The binder covers a mixed patch on FERM domain-containing protein 4A-like isoform X1 from the shrimp Penaeus vannamei: an exposed strand, its nearby loops and one face of a helix. The target sequence may be just one domain of the protein.

Target: MMSSLVEALQVSPARTRRRKPAVAHNLYRGVVRSKMSVGVRVEVVLLDDRRLQVGVGPRLLTQELLAMVASHFTLKEHQYFSLAVVDNTGHYQWLTHDRRVVDHDVVRALNGAPVTMYFLVK

Starting minibinder, 63 residues: SFEEFLEAFSAFLDQLSAENEFKGWAIDEPRPPDGTTAADYIVNILDRDGDTYQIRLEIRVAQ

The two are predicted to dock like this:
Amino acid sequence: MMSSLVEALQVSPARTRRRKPAVAHNLYRGVVRSKMSVGVRVEVVLLDDRRLQVGVGPRLLTQELLAMVASHFTLKEHQYFSLAVVDNTGHYQWLTHDRRVVDHDVVRALNGAPVTMYFLVK
Amino acid sequence: SFEEFLEAFSAFLDQLSAENEFKGWAIDEPRPPDGTTAADYIVNILDRDGDTYQIRLEIRVAQ
């Protein structure tokens, strides 16, 4: 797996700016089809307005997403934080830590659209 | 553009996630330096076995 990712990085960055549109179109179409049936794109917003773009696969747990965010920003005291999504009535809904992100009703209600999540003290 | 590259790279990562190779991936959005032809990004990946990887992605525009 890592060797495939390394090969992709070496091919993409060193080759050309113009090839990106053609390659991106083909890869994007394939991944979009799979993502609409499987996973979701998420933007995690921190209190200081830093943002993290996350591709959430179908098996990622909320606690794993929290850990990814904390690791990315090197947060040491992250046990007090959780993730919240604003529902269609404007209220924050907390995600359950040991549940798959995509299995939450507030996430499923968006029908595969990108989700904004807030990294907050609960 | 850097944006077009990031879209392509993200689509590739999403494909690997849909194939159950990754549970998820994250990329910060470091701003491209003003007046430069290069950008740096940090990519964090959680694989299917729970192992984590961090990749520094440097993109240079060839002139």

The binder's first strand pairs with the target's through backbone hydrogen bonds to Q53, G55 and G57. Its second strand meets the target helix at E64, M68 and H72, while its own helix reaches target R41. All structures here are computed, as is every gain, loss or tie in binding; nothing is measured. Each round makes substitutions in the binder's best version so far, called the template.

## Round 1: Position 23

What does K23V do to the first strand?

Prediction: The design ranks far lower, with no reliable pose. Binder K23 makes a backbone hydrogen bond to target G57, lies against L60 and forms a salt bridge with E64. Valine is short and uncharged, so losing the lysine's reach and charge is a likely cause.

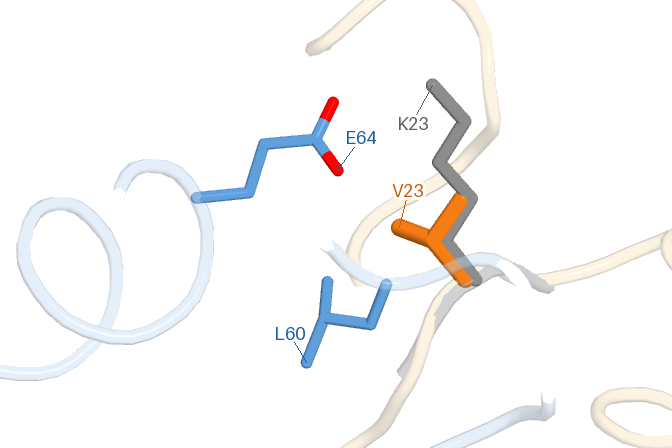
K23V laid onto the template's pose near target L60 and E64, with the old side chain gray, the new one orange and target residues blue. Here and below, any dashes link polar atoms that lie close in one sampled model; the text follows the consensus of the predictions, so the two can differ.

## Round 2: Positions 11 and 12

How does the binder's helix take the larger aromatics of A11Y+F12W?

Prediction: The rank holds about level. Binder Y11 only grazes target R33, and W12 gives up the contact F12 had with target A8. The extra bulk finds little to rest on, and the template stays.

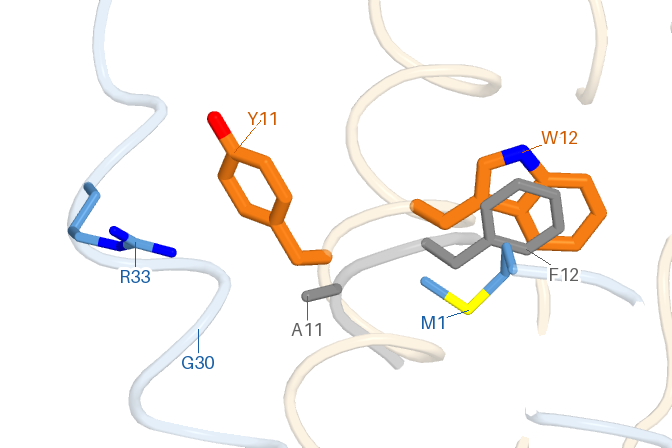
A11Y+F12W with target M1, G30 and R33, the old binder laid onto the new pose.

## Round 3: Positions 14, 46 and 55

What comes of D14N+L46F+I55L?

Prediction: Predicted affinity falls sharply, and no dependable pose emerges. In the template, D14 forms a salt bridge with target R41, L46 rests on target E64 and M68, and I55 touches target L5 and L9. Removing the charge or crowding the target helix could each do harm, but this round cannot separate the causes.

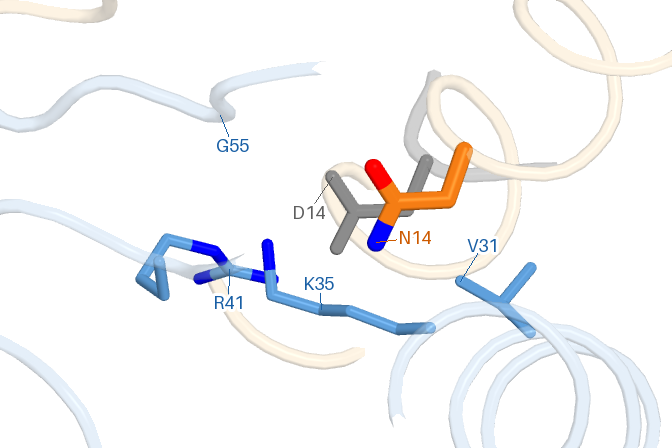
D14N laid onto the template's pose near target V31, K35, R41 and G55.

## Round 4: Position 5

Does F5W matter near the start of the binder's helix?

Prediction: Hardly; the two designs rank about the same. The pose shifts, but neither ring keeps a steady contact with the target.

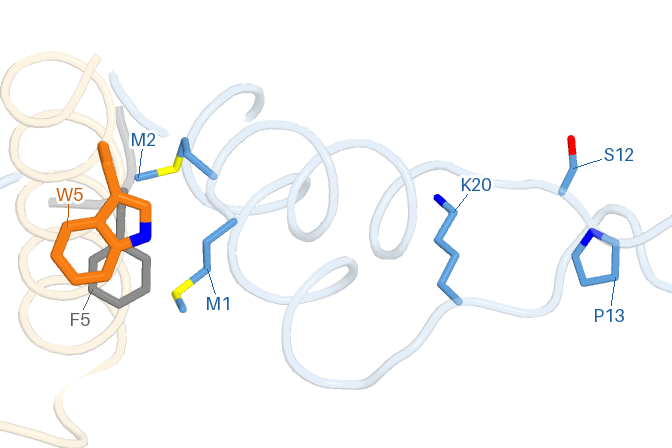
F5W with target M1, M2, S12, P13 and K20.

## Round 5: Positions 42 and 55

What about two smaller side chains, I42T+I55V?

Prediction: The result is roughly a tie. Binder T42 settles against target H72, which I42 only brushed, while V55 loses the contacts with target L5 and L9. The effects may cancel, or both may be minor. The template is unchanged.

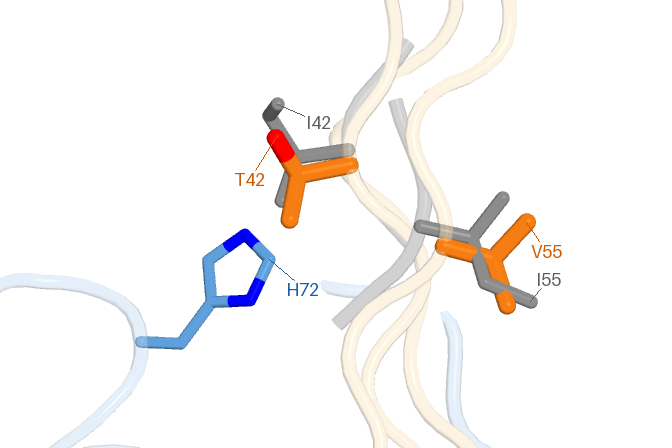
I42T+I55V with target H72, the old binder laid onto the new pose.

## Round 6: Position 8

Does the binder's helix respond to A8V?

Prediction: Predicted affinity stays about where it was. Neither alanine nor valine touches the target consistently, so the added hydrophobic surface seems to go unused.

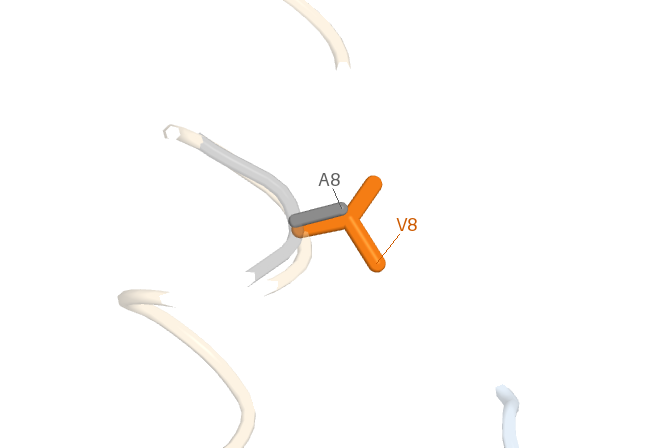
A8V, with the old binder laid onto the new pose and no target residue close enough to draw.

## Round 7: Position 5

What happens when F5V replaces the ring with a small, branched side chain?

Prediction: The design ranks higher and becomes the template. The pose shifts, but V5 has no more lasting contact with the target than phenylalanine or tryptophan had. The contacts do not explain this gain.

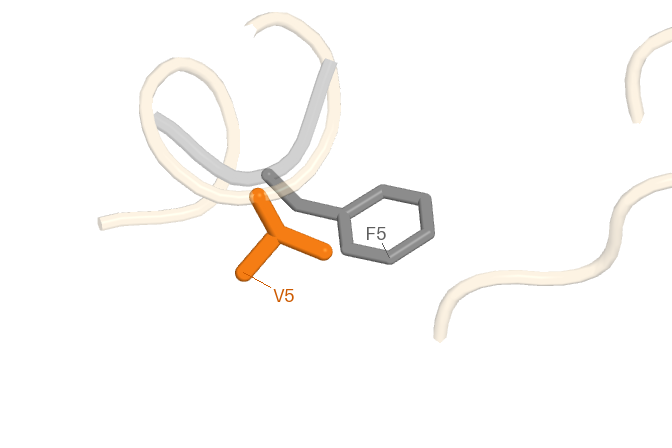
F5V, with the old binder laid onto the new pose and no target residue within drawing range.

## Round 8: Positions 7 and 46

How does E7I+L46F fare?

Prediction: It ranks far lower and yields no convincing pose. In the current template, binder E7 forms a salt bridge with target R41, which isoleucine cannot do. L46F puts a rigid ring where leucine meets target E64 and M68. Both designs carrying it have lost their pose, but both also removed an acidic partner of R41, so the blame is unresolved.

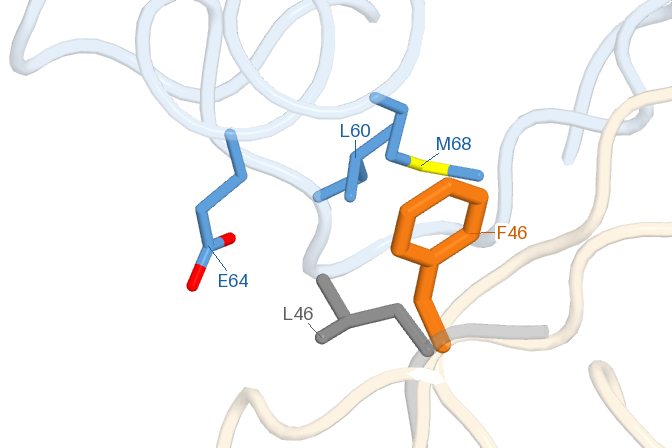
L46F laid onto the template's pose near target L60, E64 and M68.

## Round 9: Positions 7, 23 and 44

Where does E7D+K23F+N44D land?

Prediction: Below the template. The shorter binder D7 no longer reaches target R41. F23 keeps the backbone bond to target G57 and lies against R59 and L60, but the salt bridge to E64 is gone. D44 still hydrogen-bonds to target H72. The two lost salt bridges are the likeliest cost.

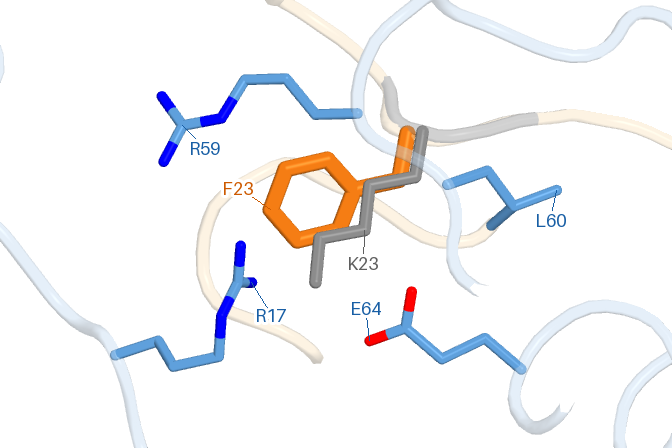
K23F with target R17, R59, L60 and E64, the old binder laid onto the new pose.

## Round 10: Position 58

What does the charge reversal E58R do in the third strand?

Prediction: Predicted affinity falls. Binder E58 had no steady target contact, whereas R58 makes a backbone hydrogen bond to target E7, and binder W25 gains contact with target V54 in the shifted pose. These additions leave the drop unexplained.

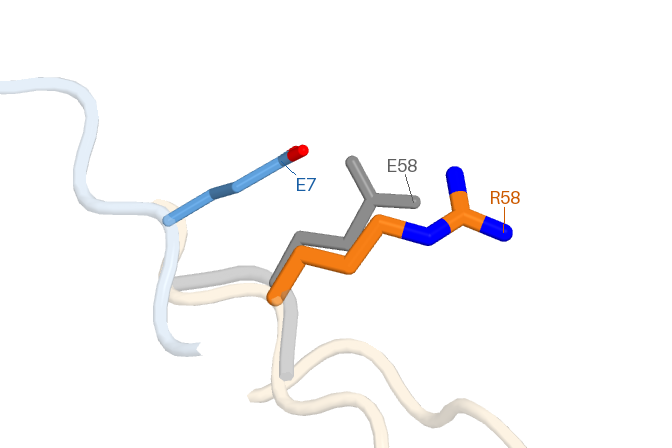
E58R with target E7, the old binder laid onto the new pose.

## Round 11: Positions 27, 28 and 46

What follows from I27N+D28G+L46R?

Prediction: The design ranks lower and takes a different pose. Binder N27 preserves the backbone bond to target Q53, but G28 lacks the side chain that hydrogen-bonded to H72. R46 leaves target E64 and M68 and ends up near R59, another positive charge. A weaker hold on the target helix plausibly accounts for the result.

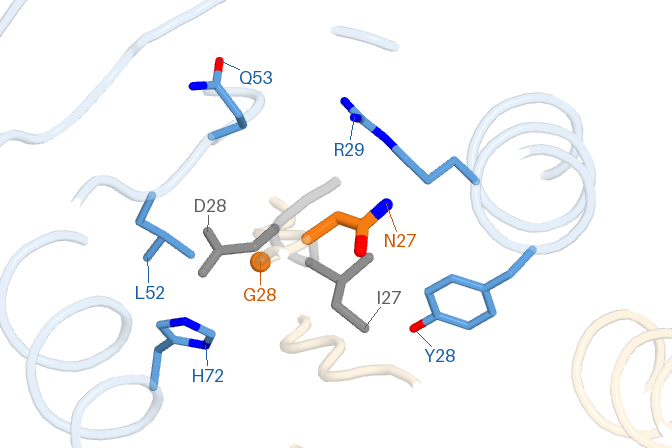
I27N+D28G with target Y28, R29, L52, Q53 and H72, the old binder laid onto the new pose.

## Round 12: Positions 10 and 46

What is the effect of trimming two side chains with S10A+L46V?

Prediction: Predicted affinity rises, and both substitutions join the template. Binder A10 just skims target R41, as serine did. V46 keeps target E64 and M68 and adds L60. Nearby, binder W25 meets target V54 and binder A26 meets M68. The compact valine may let the sheet sit closer, though its share cannot be separated from that of S10A.

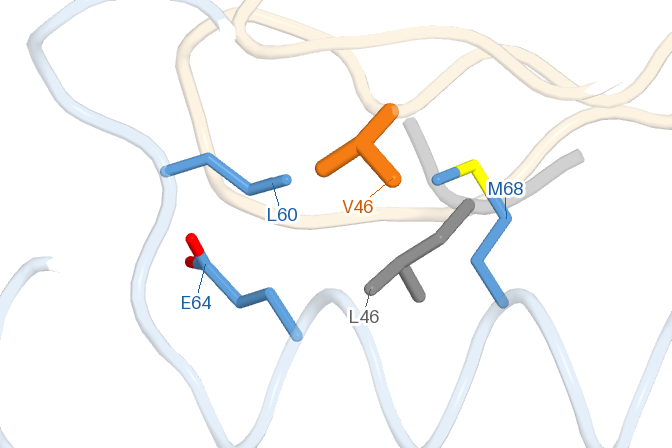
L46V with target L60, E64 and M68.

## Round 13: Positions 12, 14 and 55

How does this template handle F12W+D14N+I55V?

Prediction: The rank drops steeply, with no trustworthy pose. Binder F12 and I55 have no steady target contact by now, and the same substitutions appeared in earlier ties. That points to D14N and the loss of its salt bridge with target R41, although D14N is not tested alone.

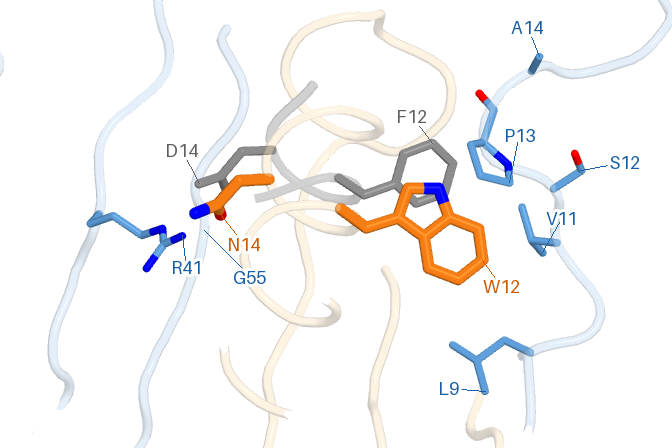
F12W+D14N laid onto the template's pose near target L9, V11, S12, P13, A14, R41 and G55.

## Round 14: Positions 20 and 42

Does N20G+I42T change the picture?

Prediction: Not appreciably; it ranks alongside the template, which stays. Binder N20 rested against target R59, and G20 hydrogen-bonds to that residue through its backbone instead. T42 contacts target H72 as I42 now does. Both partners are retained, which may explain the tie.

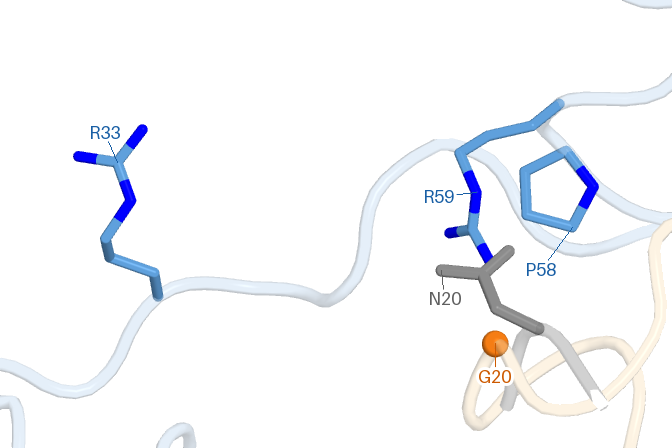
N20G with target R33, P58 and R59.

## Round 15: Positions 12, 29 and 46

What do F12M+E29D+V46E bring?

Prediction: A large fall in predicted affinity. Binder M12, like F12, has no stable target contact. D29 gains a backbone bond to target R51 but sits near the acidic E43. E46 still touches target L60, but loses M68 and approaches E64, also acidic. Binder T52 loses M68 too. Charge repulsion and poorer hydrophobic packing probably both contribute.

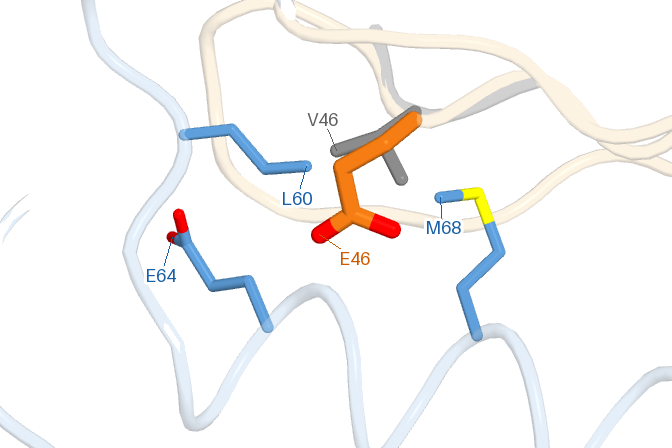
V46E with target L60, E64 and M68, the old binder laid onto the new pose.

## Round 16: Position 46

What about the opposite charge, with V46R alone?

Prediction: This too ranks far lower. Binder R46 forms a salt bridge with target E64 and still touches M68, but it loses L60, and binder A26, N44 and T52 all lose contact with M68. The long side chain appears to disturb the surrounding packing, costing more than the salt bridge returns.

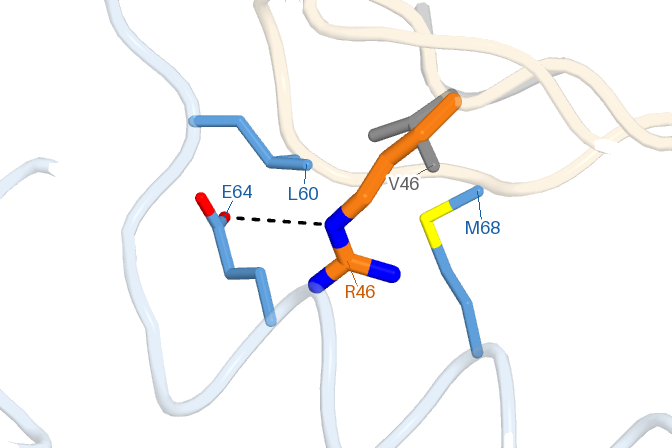
V46R with target L60, E64 and M68, the old binder laid onto the new pose.

## Round 17: Position 57

How does L57F play out in the third strand?

Prediction: Predicted affinity falls a long way. Binder L57 only brushed target L9, and F57 has no steady target contact. The shifted pose brings binder R48 near target R59. That repulsion may contribute, but the contacts hardly account for so large a loss.

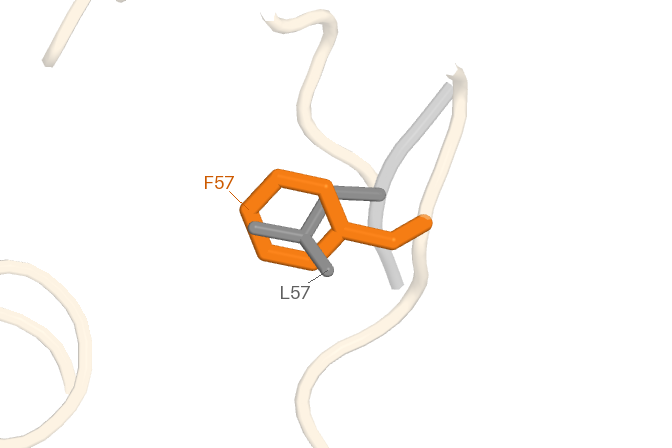
L57F, with the old binder laid onto the new pose and no target residue near enough to show.

## Round 18: Positions 12, 18 and 27

What results from F12V+A18D+I27H?

Prediction: The design ranks higher, and all three substitutions are kept. Binder A18 only grazed target P58, whereas D18 lies against V38 and hydrogen-bonds to the backbone of G39. H27 retains the backbone bond to target Q53 and adds packing against it, while binder E29 hydrogen-bonds to Q53 as well. V12 has no steady target contact. The gains seem to outweigh the loss of binder D28's hydrogen bond to H72 and V46's contact with E64, but no single substitution can claim the credit.

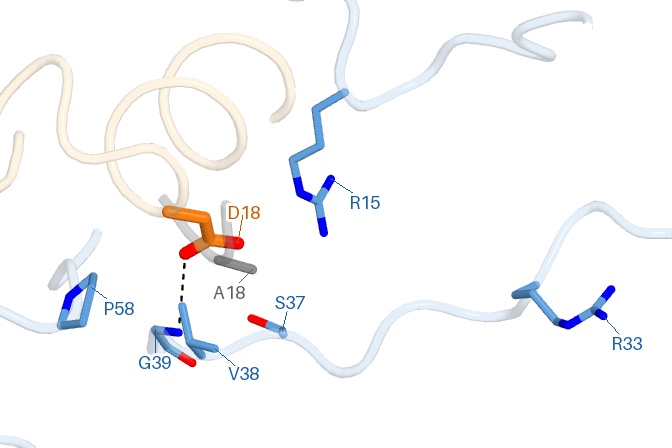
A18D with target R15, R33, S37, V38, G39 and P58.

## What this target wants

The best design overall carries F5V+S10A+F12V+A18D+I27H+L46V. It ranks far higher than the start, and its interface is predicted with confidence.

Final sequence: SFEEVLEAFAAVLDQLSDENEFKGWAHDEPRPPDGTTAADYIVNIVDRDGDTYQIRLEIRVAQ

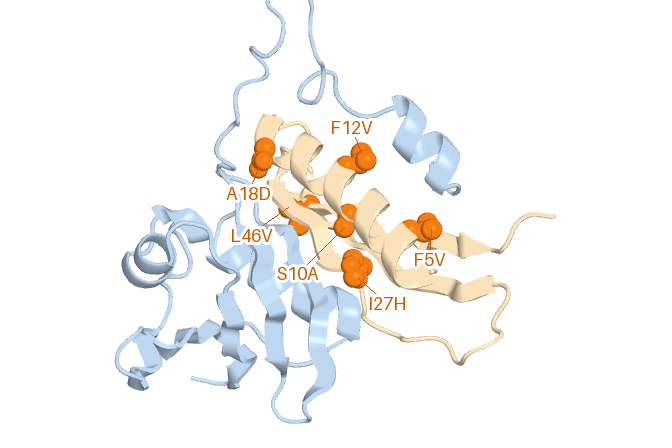
The whole final complex, with the target pale blue, the binder pale orange and side chains that differ from the start as orange spheres.

The predictions favor a binder that pairs strands with the target, with K23, W25 and H27 bonding to the backbone of target G57, G55 and Q53. Position 23 does best as lysine, which can both cover target L60 and reach E64. Acidic residues at binder positions 7 and 14 suit target R41, and every design that alters either ranks lower, though always with other substitutions present.

Against the target helix, the predictions favor a compact hydrophobic residue at binder position 46, with A26, N44 and T52 close around target M68 and N44 hydrogen-bonding to H72. Aspartate at binder position 18 and histidine at 27 add contacts at the rim, while positions 20 and 42 appear tolerant. Valine is favored at position 5, for reasons the contacts do not reveal.

The changes to avoid, on these predictions, are charge or bulk at binder position 46, removal of the salt bridges to target R41 and E64, and L57F or E58R in the third strand. A new salt bridge or hydrogen bond is not enough by itself, especially if the packing around it suffers.